# Side-chain swaps in a minibinder against a heavy-metal-associated domain

The target is a heavy-metal-associated domain-containing protein from Microbacteriaceae.

Target sequence: MQTQFTIAGMHCAHCEGRIQREVGAIEGVSEVSSDYRTGIVIVTSAKTVPTVAFAAAVDEAGYDLLDV

Starting binder sequence: SEAERQRVREQLSAGYEELARQILSPKAQAKTASGDDLRRLLRQVREGLAGAERLNRIANRDAQIGAEFRMAYDAFVALGGRLEQRIQEKIRAD

This is the structural model for those sequences.
């Protein structure tokens, strides 16, 4: 399944590595696609991931979750 | 019954979604807050953590439901704990 959300604070291509690492470490996540120019993150997962898990991963990466 | 367990799952899911929404505001405000605003935000974060503990206790009444909500609980505690620590550090520096 795919989930899409938007983050704030990611403003360069080098910054994408942190979000991909942290979100990719969530159990059940198989693919993370991000675009630093728009802040859009698309996640492929085997099961529904709770919003708090995305919020925690985004915070660990140093960014802010804007919508859920 | 299975119907009752499904109602509990819906209650827990709604509870964690509300906690997620509630924690975003103090997280954002803490970046620029000072003084008594920081103490207010710290209370909000701690109330959220207490809410997660209550949801966790409800979930753990049934082993399967407890396992289903472990990710949500662990994630909220990690996020809330980091935010609590950040706010405490700002209060000490202020």
């Amino acid at each position: 399944m795919q989930t899409q959300f938007t983050i704030a604070g990611m403003h360069c291509a080098h910054c994408e590595g942190r979000i991909q690492r942290e979100v990719g470490a969530i159990e059940g996540v198989s693919e993370v696609s991000s675009d630093y120019r728009t802040g859009i993150v698309i996640v492929t997962s085997a099961k529904t991931v709770p919003t708090v898990a995305f919020a925690a991963a985004v915070d660990e990466a140093g960014y802010d979750l804007l919508d859920v | 019954s299975e119907a009752e367990r499904q109602r509990v799952r819906e209650q827990l899911s709604a509870g964690y979604e509300e906690l997620a929404r509630q924690i975003l505001s103090p997280k954002a405000q803490a970046k620029t807050a000072s003084g008594d605003d920081l103490r207010r935000l710290l209370r909000q974060v701690r109330e959220g953590l207490a809410g997660a503990e209550r949801l966790n206790r409800i979930a753990n009444r049934d082993a399967q439901i407890g396992a289903e909500f472990r990710m949500a609980y662990d994630a909220f505690v990690a996020l809330g704990g980091r935010l609590e620590q950040r706010i405490q550090e700002k209060i000490r520096a202020d």

All structures here are computer models, and each binding outcome is predicted from them rather than measured.

## 1. Position 86, lysine

With lysine in place of Arg86 in the binder's third helix, predicted affinity falls. Arginine forms a salt bridge with the target's Asp59, which lysine only grazes. The charge is the same, so arginine's longer reach may be what matters. A new contact between binder Arg21 and target Val68 does not compensate, and the starting design remains the baseline.

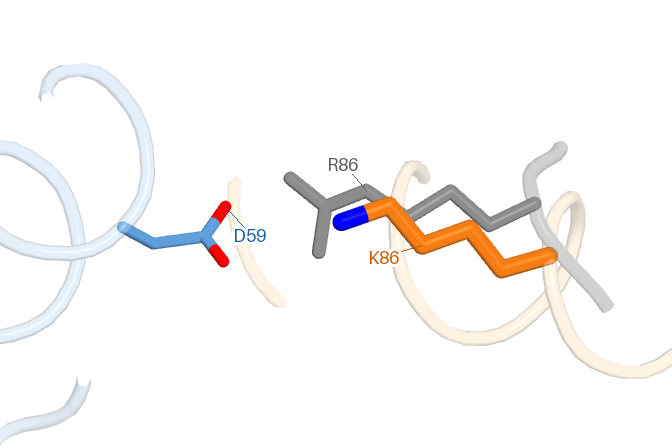
Lysine in place of Arg86 near target Asp59, with the old side chain gray, the new one orange and the target's residues blue. Dashes in these pictures mark polar contacts in a single prediction; the text follows the consensus of the predictions, so the two can differ.

## 2. Position 16, leucine

Leucine in place of Tyr16, in the first helix, is computed to be unfavorable. Tyrosine has no lasting contact with the target. Leucine reaches target Val52, but binder Ala20 loses target Thr51, suggesting that the helix sits differently. Tyr16 stays.

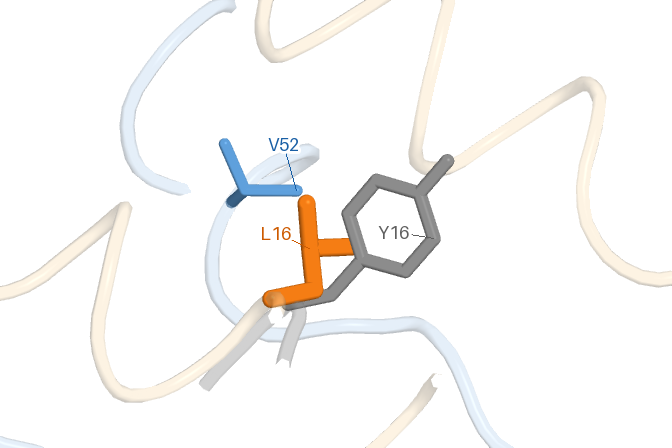
Leucine in place of Tyr16, beside target Val52.

## 3. Position 16, glycine

Glycine in place of Tyr16 is predicted to be deleterious. Neither residue engages the target steadily, and binder Leu24 even gains a contact with target Ala55, so the contacts do not explain the loss. Tyrosine may support the binder's own structure, whereas glycine tends to loosen helices. The swap is dropped.

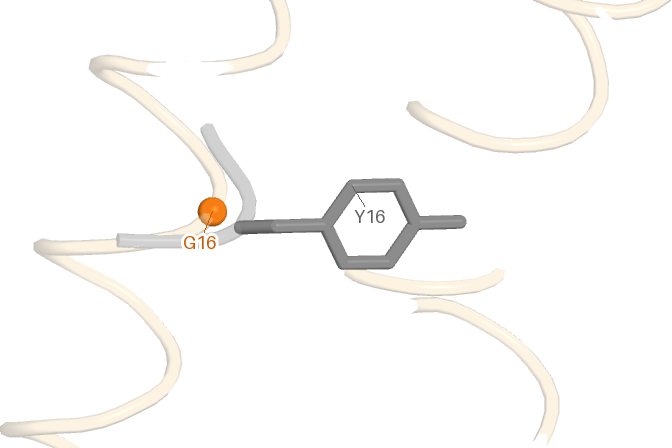
Glycine in place of Tyr16, with no target residue close enough to draw.

## 4. Position 71, tyrosine

Tyrosine in place of Met71, in the third helix, is predicted to destabilize the complex severely. Methionine nestles among the target's Ile26, Glu27, Pro50 and Ala53. Tyrosine retains only Ile26 and Ala53, although binder Leu24 picks up target Leu65. A rigid ring probably fits this site less well than a flexible chain, and Met71 is kept.

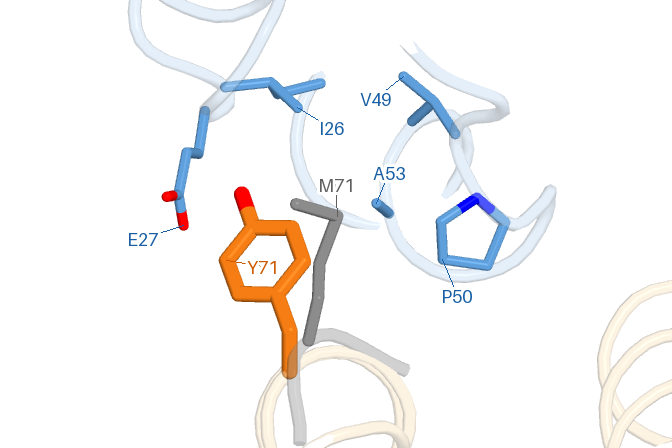
Tyrosine in place of Met71, with target Ile26, Glu27, Val49, Pro50 and Ala53.

## 5. Position 88, glutamate

Glutamate in place of Gln88, in the third helix, is predicted to be neutral. Neither side chain stays in contact with the target, so the added charge presumably has little to act on. The baseline is unchanged.

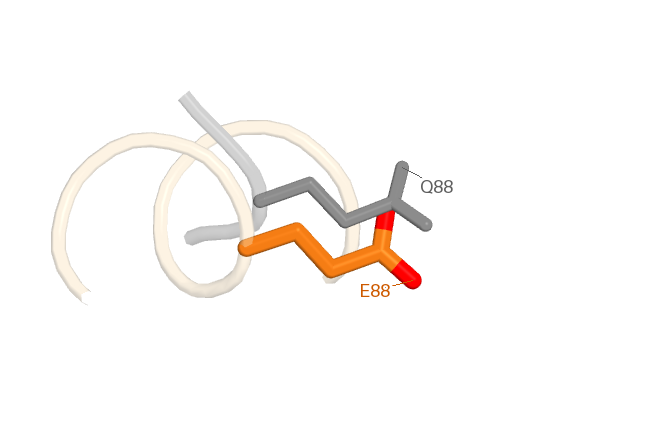
Glutamate in place of Gln88, with no target residue within drawing range.

## 6. Position 16, aspartate

Predicted affinity falls sharply with aspartate in place of Tyr16. Aspartate only brushes the target's Pro50 and Val52. Binder Glu17 loses its hydrogen bond to target Thr51, and binder Ala20 loses both Thr51 and Val52. Tyrosine's structural support may again be missing, now with the added cost of a charge beside nonpolar surface. Tyr16 remains.

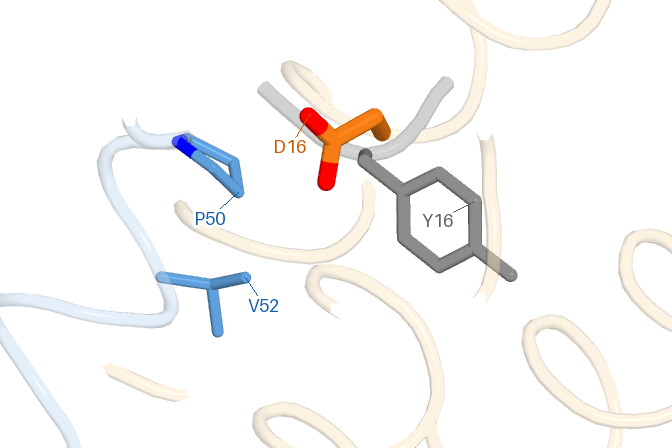
Aspartate in place of Tyr16, near target Pro50 and Val52.

## 7. Position 20, leucine

Leucine in place of Ala20, in the first helix, is computed to be favorable. Alanine touches the target's Thr51 and Val52, while leucine keeps Thr51 and trades Val52 for Ala55 and Val68. Binder Leu24 also reaches Val68, though binder Leu79 gives up Ala55. The larger side chain probably buries nonpolar surface that alanine cannot cover. This mutant becomes the baseline.

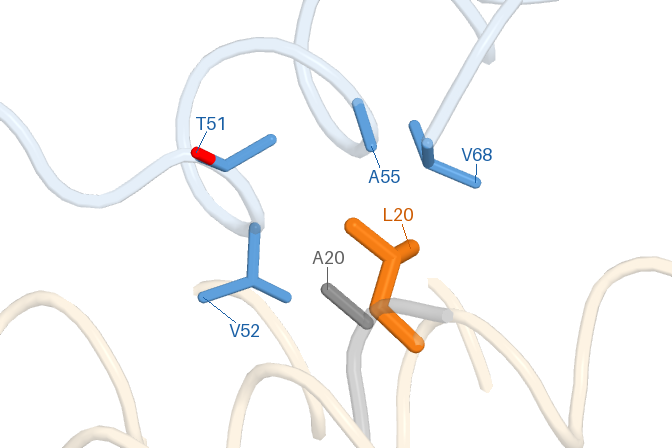
Leucine in place of Ala20, among target Thr51, Val52, Ala55 and Val68.

## 8. Position 20, isoleucine

Isoleucine in place of Leu20 is predicted to be strongly deleterious. It rests against the target's Val52 and Ala55 but misses Thr51 and Val68. Binder Leu24 also loses Val68, while binder Leu79 regains Ala55. The two isomers are equal in size, so shape is the likely cause: isoleucine branches next to the backbone and cannot extend in the same way. Leu20 is retained.

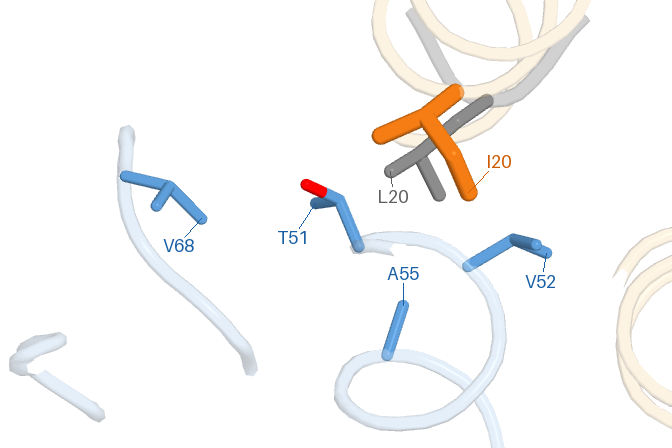
Isoleucine in place of Leu20, with target Thr51, Val52, Ala55 and Val68.

## 9. Position 79, methionine

Methionine in place of Leu79, in the third helix, is predicted to destabilize the complex. It keeps leucine's contacts with the target's Ala56 and Asp59 and adds Ala55, so lost contacts are not the explanation. Holding a more flexible chain still may cost more than the addition returns. Leu79 stays.

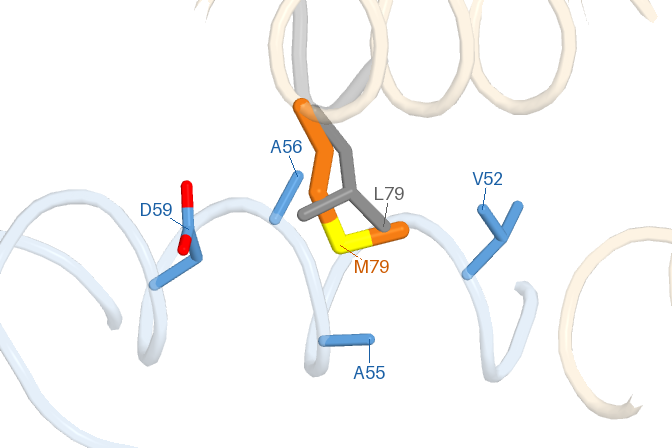
Methionine in place of Leu79, facing target Val52, Ala55, Ala56 and Asp59.

## 10. Position 82, alanine

Alanine in place of Arg82, in the third helix, leaves predicted affinity about level. Arginine forms salt bridges with the target's Asp59 and Glu60, lies against Glu60 and hydrogen-bonds to the backbone of Ala56. Alanine merely skims Asp59. The contacts would suggest a loss, but these polar bonds may do little more than repay the cost of displacing water. The baseline keeps Arg82.

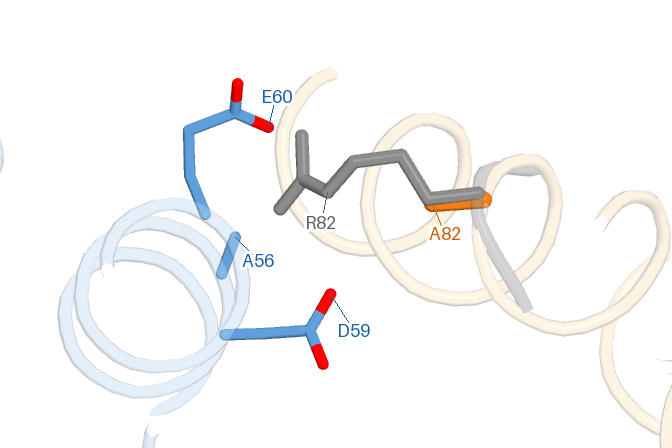
Alanine in place of Arg82, opposite target Ala56, Asp59 and Glu60.

## 11. Position 24, tyrosine

With tyrosine in place of Leu24, in the first helix, predicted affinity rises. Leucine touches only the target's Val68. Tyrosine spans Asp64, Leu65 and Val68 and hydrogen-bonds to the backbone of Leu65. A broad ring with a polar tip seems well suited to this loop, even though binder Lys27 loses its hydrogen bond to the backbone of target Tyr63. The new baseline carries Leu20 and Tyr24.

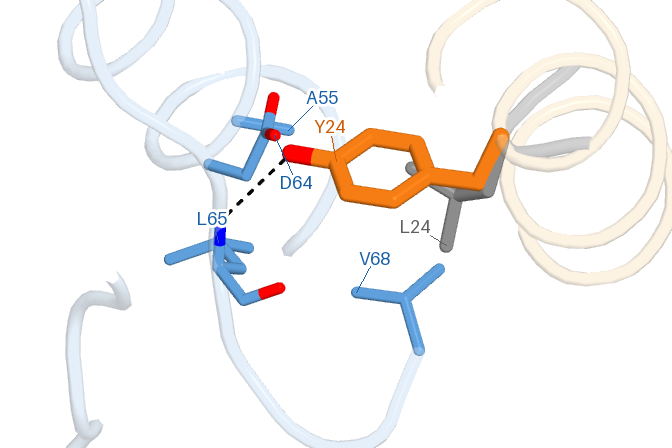
Tyrosine in place of Leu24, with target Ala55, Asp64, Leu65 and Val68.

## 12. Position 24, isoleucine

Isoleucine in place of Tyr24 is computed to be unfavorable. Tyrosine's contacts and hydrogen bond give way to a glancing touch on target Asp67, and the return of binder Lys27's bond to target Tyr63 does not make up for them. Like leucine, isoleucine lacks the reach and hydroxyl that this loop appears to reward. Tyr24 is kept.

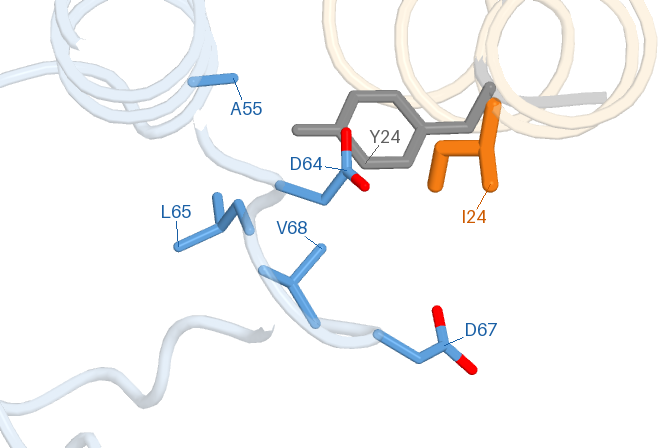
Isoleucine in place of Tyr24, with target Ala55, Asp64, Leu65, Asp67 and Val68.

## 13. Position 27, asparagine

Asparagine in place of the binder's Lys27, in the first helix, is predicted to be deleterious. Lysine lies along the target's Asp59 and forms salt bridges with both Asp59 and Asp64. Asparagine, shorter and uncharged, scarcely meets Asp64. The lost charge pairing probably outweighs binder Leu79's renewed contact with target Ala55. Lys27 stays.

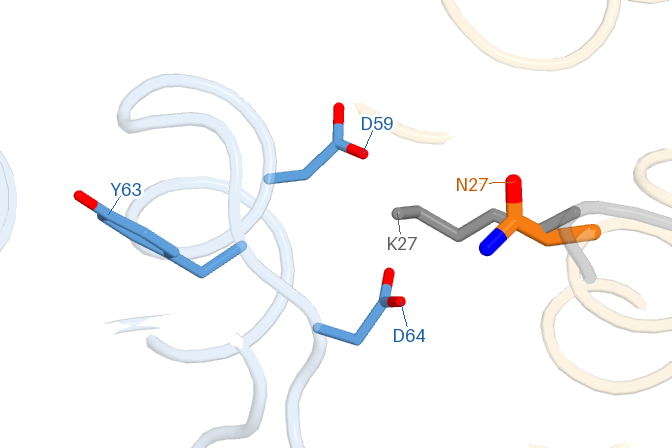
Asparagine in place of Lys27, near target Asp59, Tyr63 and Asp64.

## 14. Position 76, isoleucine

Predicted affinity falls with isoleucine in place of Phe76, in the third helix. Both touch the target's Val52, and binder Lys27 recovers its bond to target Tyr63, so the contacts offer no clear cause. The ring may cover Val52 better or brace the binder's core. The baseline retains Phe76.

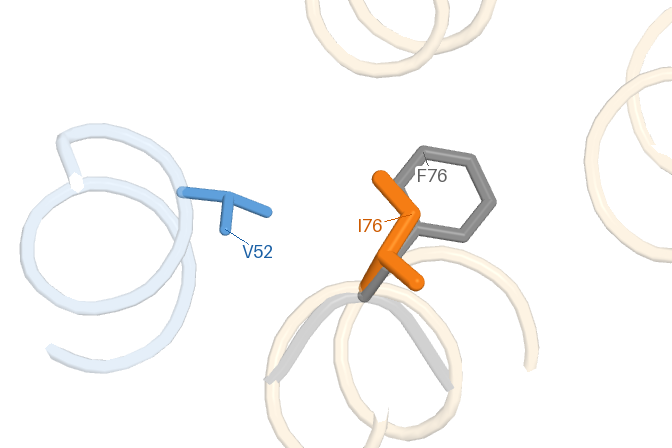
Isoleucine in place of Phe76, against target Val52.

## 15. Position 71, leucine

Leucine in place of Met71 is predicted to be neutral. It holds on to the target's Pro50 and Ala53 while letting go of Ile26 and Glu27. A medium-sized, nonaromatic side chain covering the first pair appears to be enough. With no gain, Met71 remains.

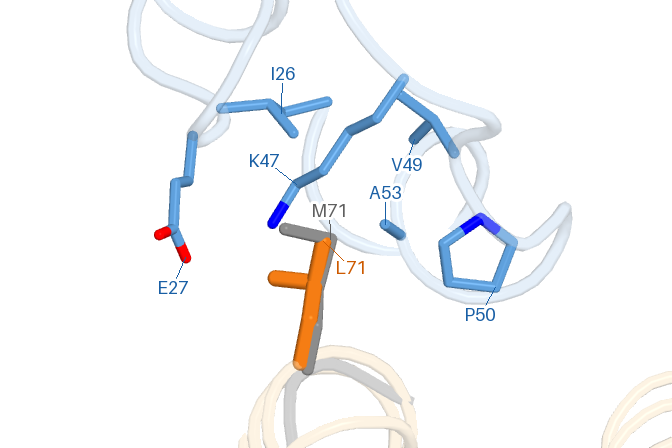
Leucine in place of Met71, with target Ile26, Glu27, Lys47, Val49, Pro50 and Ala53.

## 16. Position 27, leucine

Leucine in place of Lys27 is predicted to destabilize the complex. Both salt bridges disappear, leaving only faint contact with the target's Asp59 and Asp64. Leucine can mimic part of lysine's hydrocarbon stem but not its charge, which seems to be what this acidic pair needs. The swap is not carried forward.

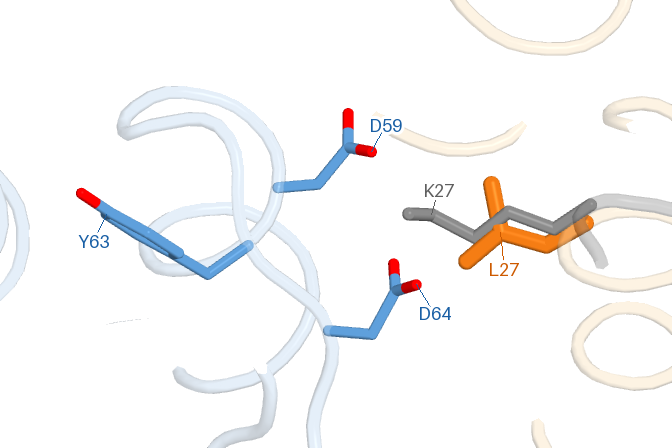
Leucine in place of Lys27, near target Asp59, Tyr63 and Asp64.

## 17. Position 82, alanine

Alanine in place of Arg82, now alongside Tyr24, is again computed to make little difference. Arginine's links to the target's Ala56, Asp59 and Glu60 shrink to a light touch on Asp59, while binder Lys27 regains its bond to target Tyr63. The repeat suggests that Arg82 contributes less than its contacts imply. The baseline stands.

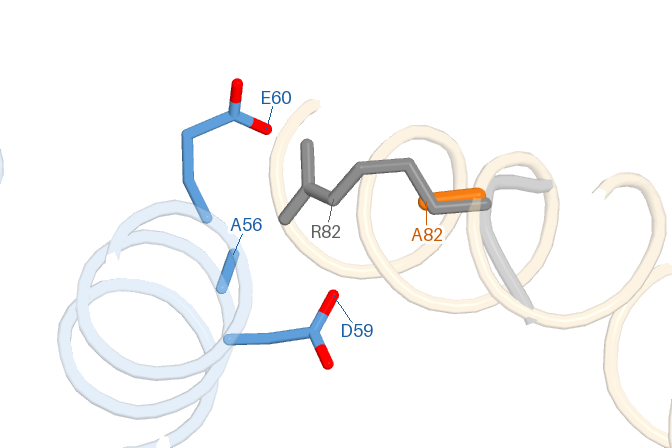
Alanine in place of Arg82, with target Ala56, Asp59 and Glu60.

## 18. Position 71, tryptophan

Tryptophan in place of Met71 is computed to be highly unfavorable. It keeps the target's Ile26, Pro50 and Ala53, loses Glu27 and adds Lys47 and Val49, and binder Lys27 bonds to target Tyr63 again. Wider contact need not mean a better fit: like tyrosine, this ring is probably too bulky for a site that accepts methionine or leucine. Met71 stays.

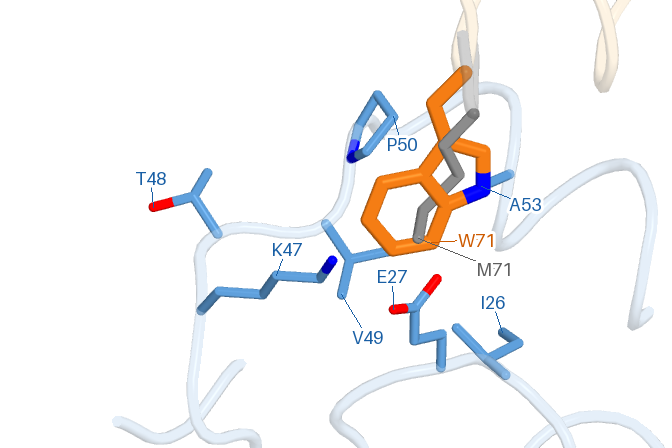
Tryptophan in place of Met71, amid target Ile26, Glu27, Lys47, Thr48, Val49, Pro50 and Ala53.

## 19. Position 27, glutamate

With glutamate in place of the binder's Lys27, predicted affinity falls. The salt bridges to the target's Asp59 and Asp64 vanish, and glutamate finds no stable partner. Binder Tyr24 also loses Asp64, though binder Leu79 regains target Ala55. As with asparagine and leucine, the missing positive charge is the likely cause, perhaps compounded by repulsion. Lys27 is retained.

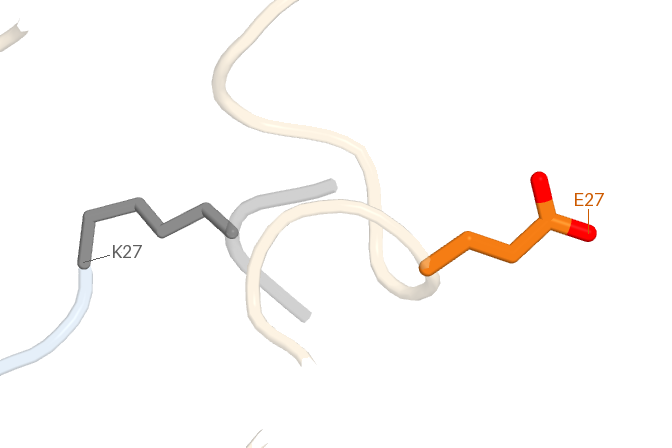
Glutamate in place of Lys27, with the old binder overlaid on the new pose and no target residue close enough to draw.

## What the predictions favor for this target

The best design carries leucine in place of Ala20 and tyrosine in place of Leu24. It is predicted to bind far better than the starting design, with a confidently modeled interface.

Final binder sequence: SEAERQRVREQLSAGYEELLRQIYSPKAQAKTASGDDLRRLLRQVREGLAGAERLNRIANRDAQIGAEFRMAYDAFVALGGRLEQRIQEKIRAD

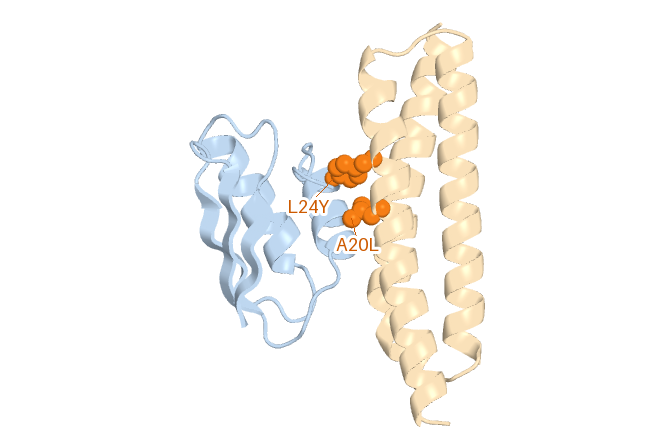
The final complex, with the target pale blue, the binder pale orange and the side chains that differ from the start as orange spheres.

On the binder's first helix, the predictions favor leucine at 20 to cover the target's Thr51, Ala55 and Val68, and tyrosine at 24 to lie across the Asp64 to Val68 loop and bond to its backbone. Tyr16 is worth keeping despite its lack of steady contact.

The target's Asp59 and Asp64 call for long, positively charged side chains, with lysine preferred at binder position 27 and arginine at 86. Binder Lys31 also pairs with Asp64 but is untested. Position 82 tolerates alanine, and position 88 tolerates glutamate.

The third helix supplies nonpolar cover: methionine or leucine at 71 over the target's Pro50 and Ala53, phenylalanine at 76 against Val52, and leucine at 79 against Ala56. The binder's Ala72 and Ala75, also untested, sit close against this same surface.

The predictions argue most strongly against bulky aromatics at 71, isoleucine at 20 and aspartate at 16. They also disfavor removing the positive charge at 27, isoleucine at 24 or 76, and methionine at 79.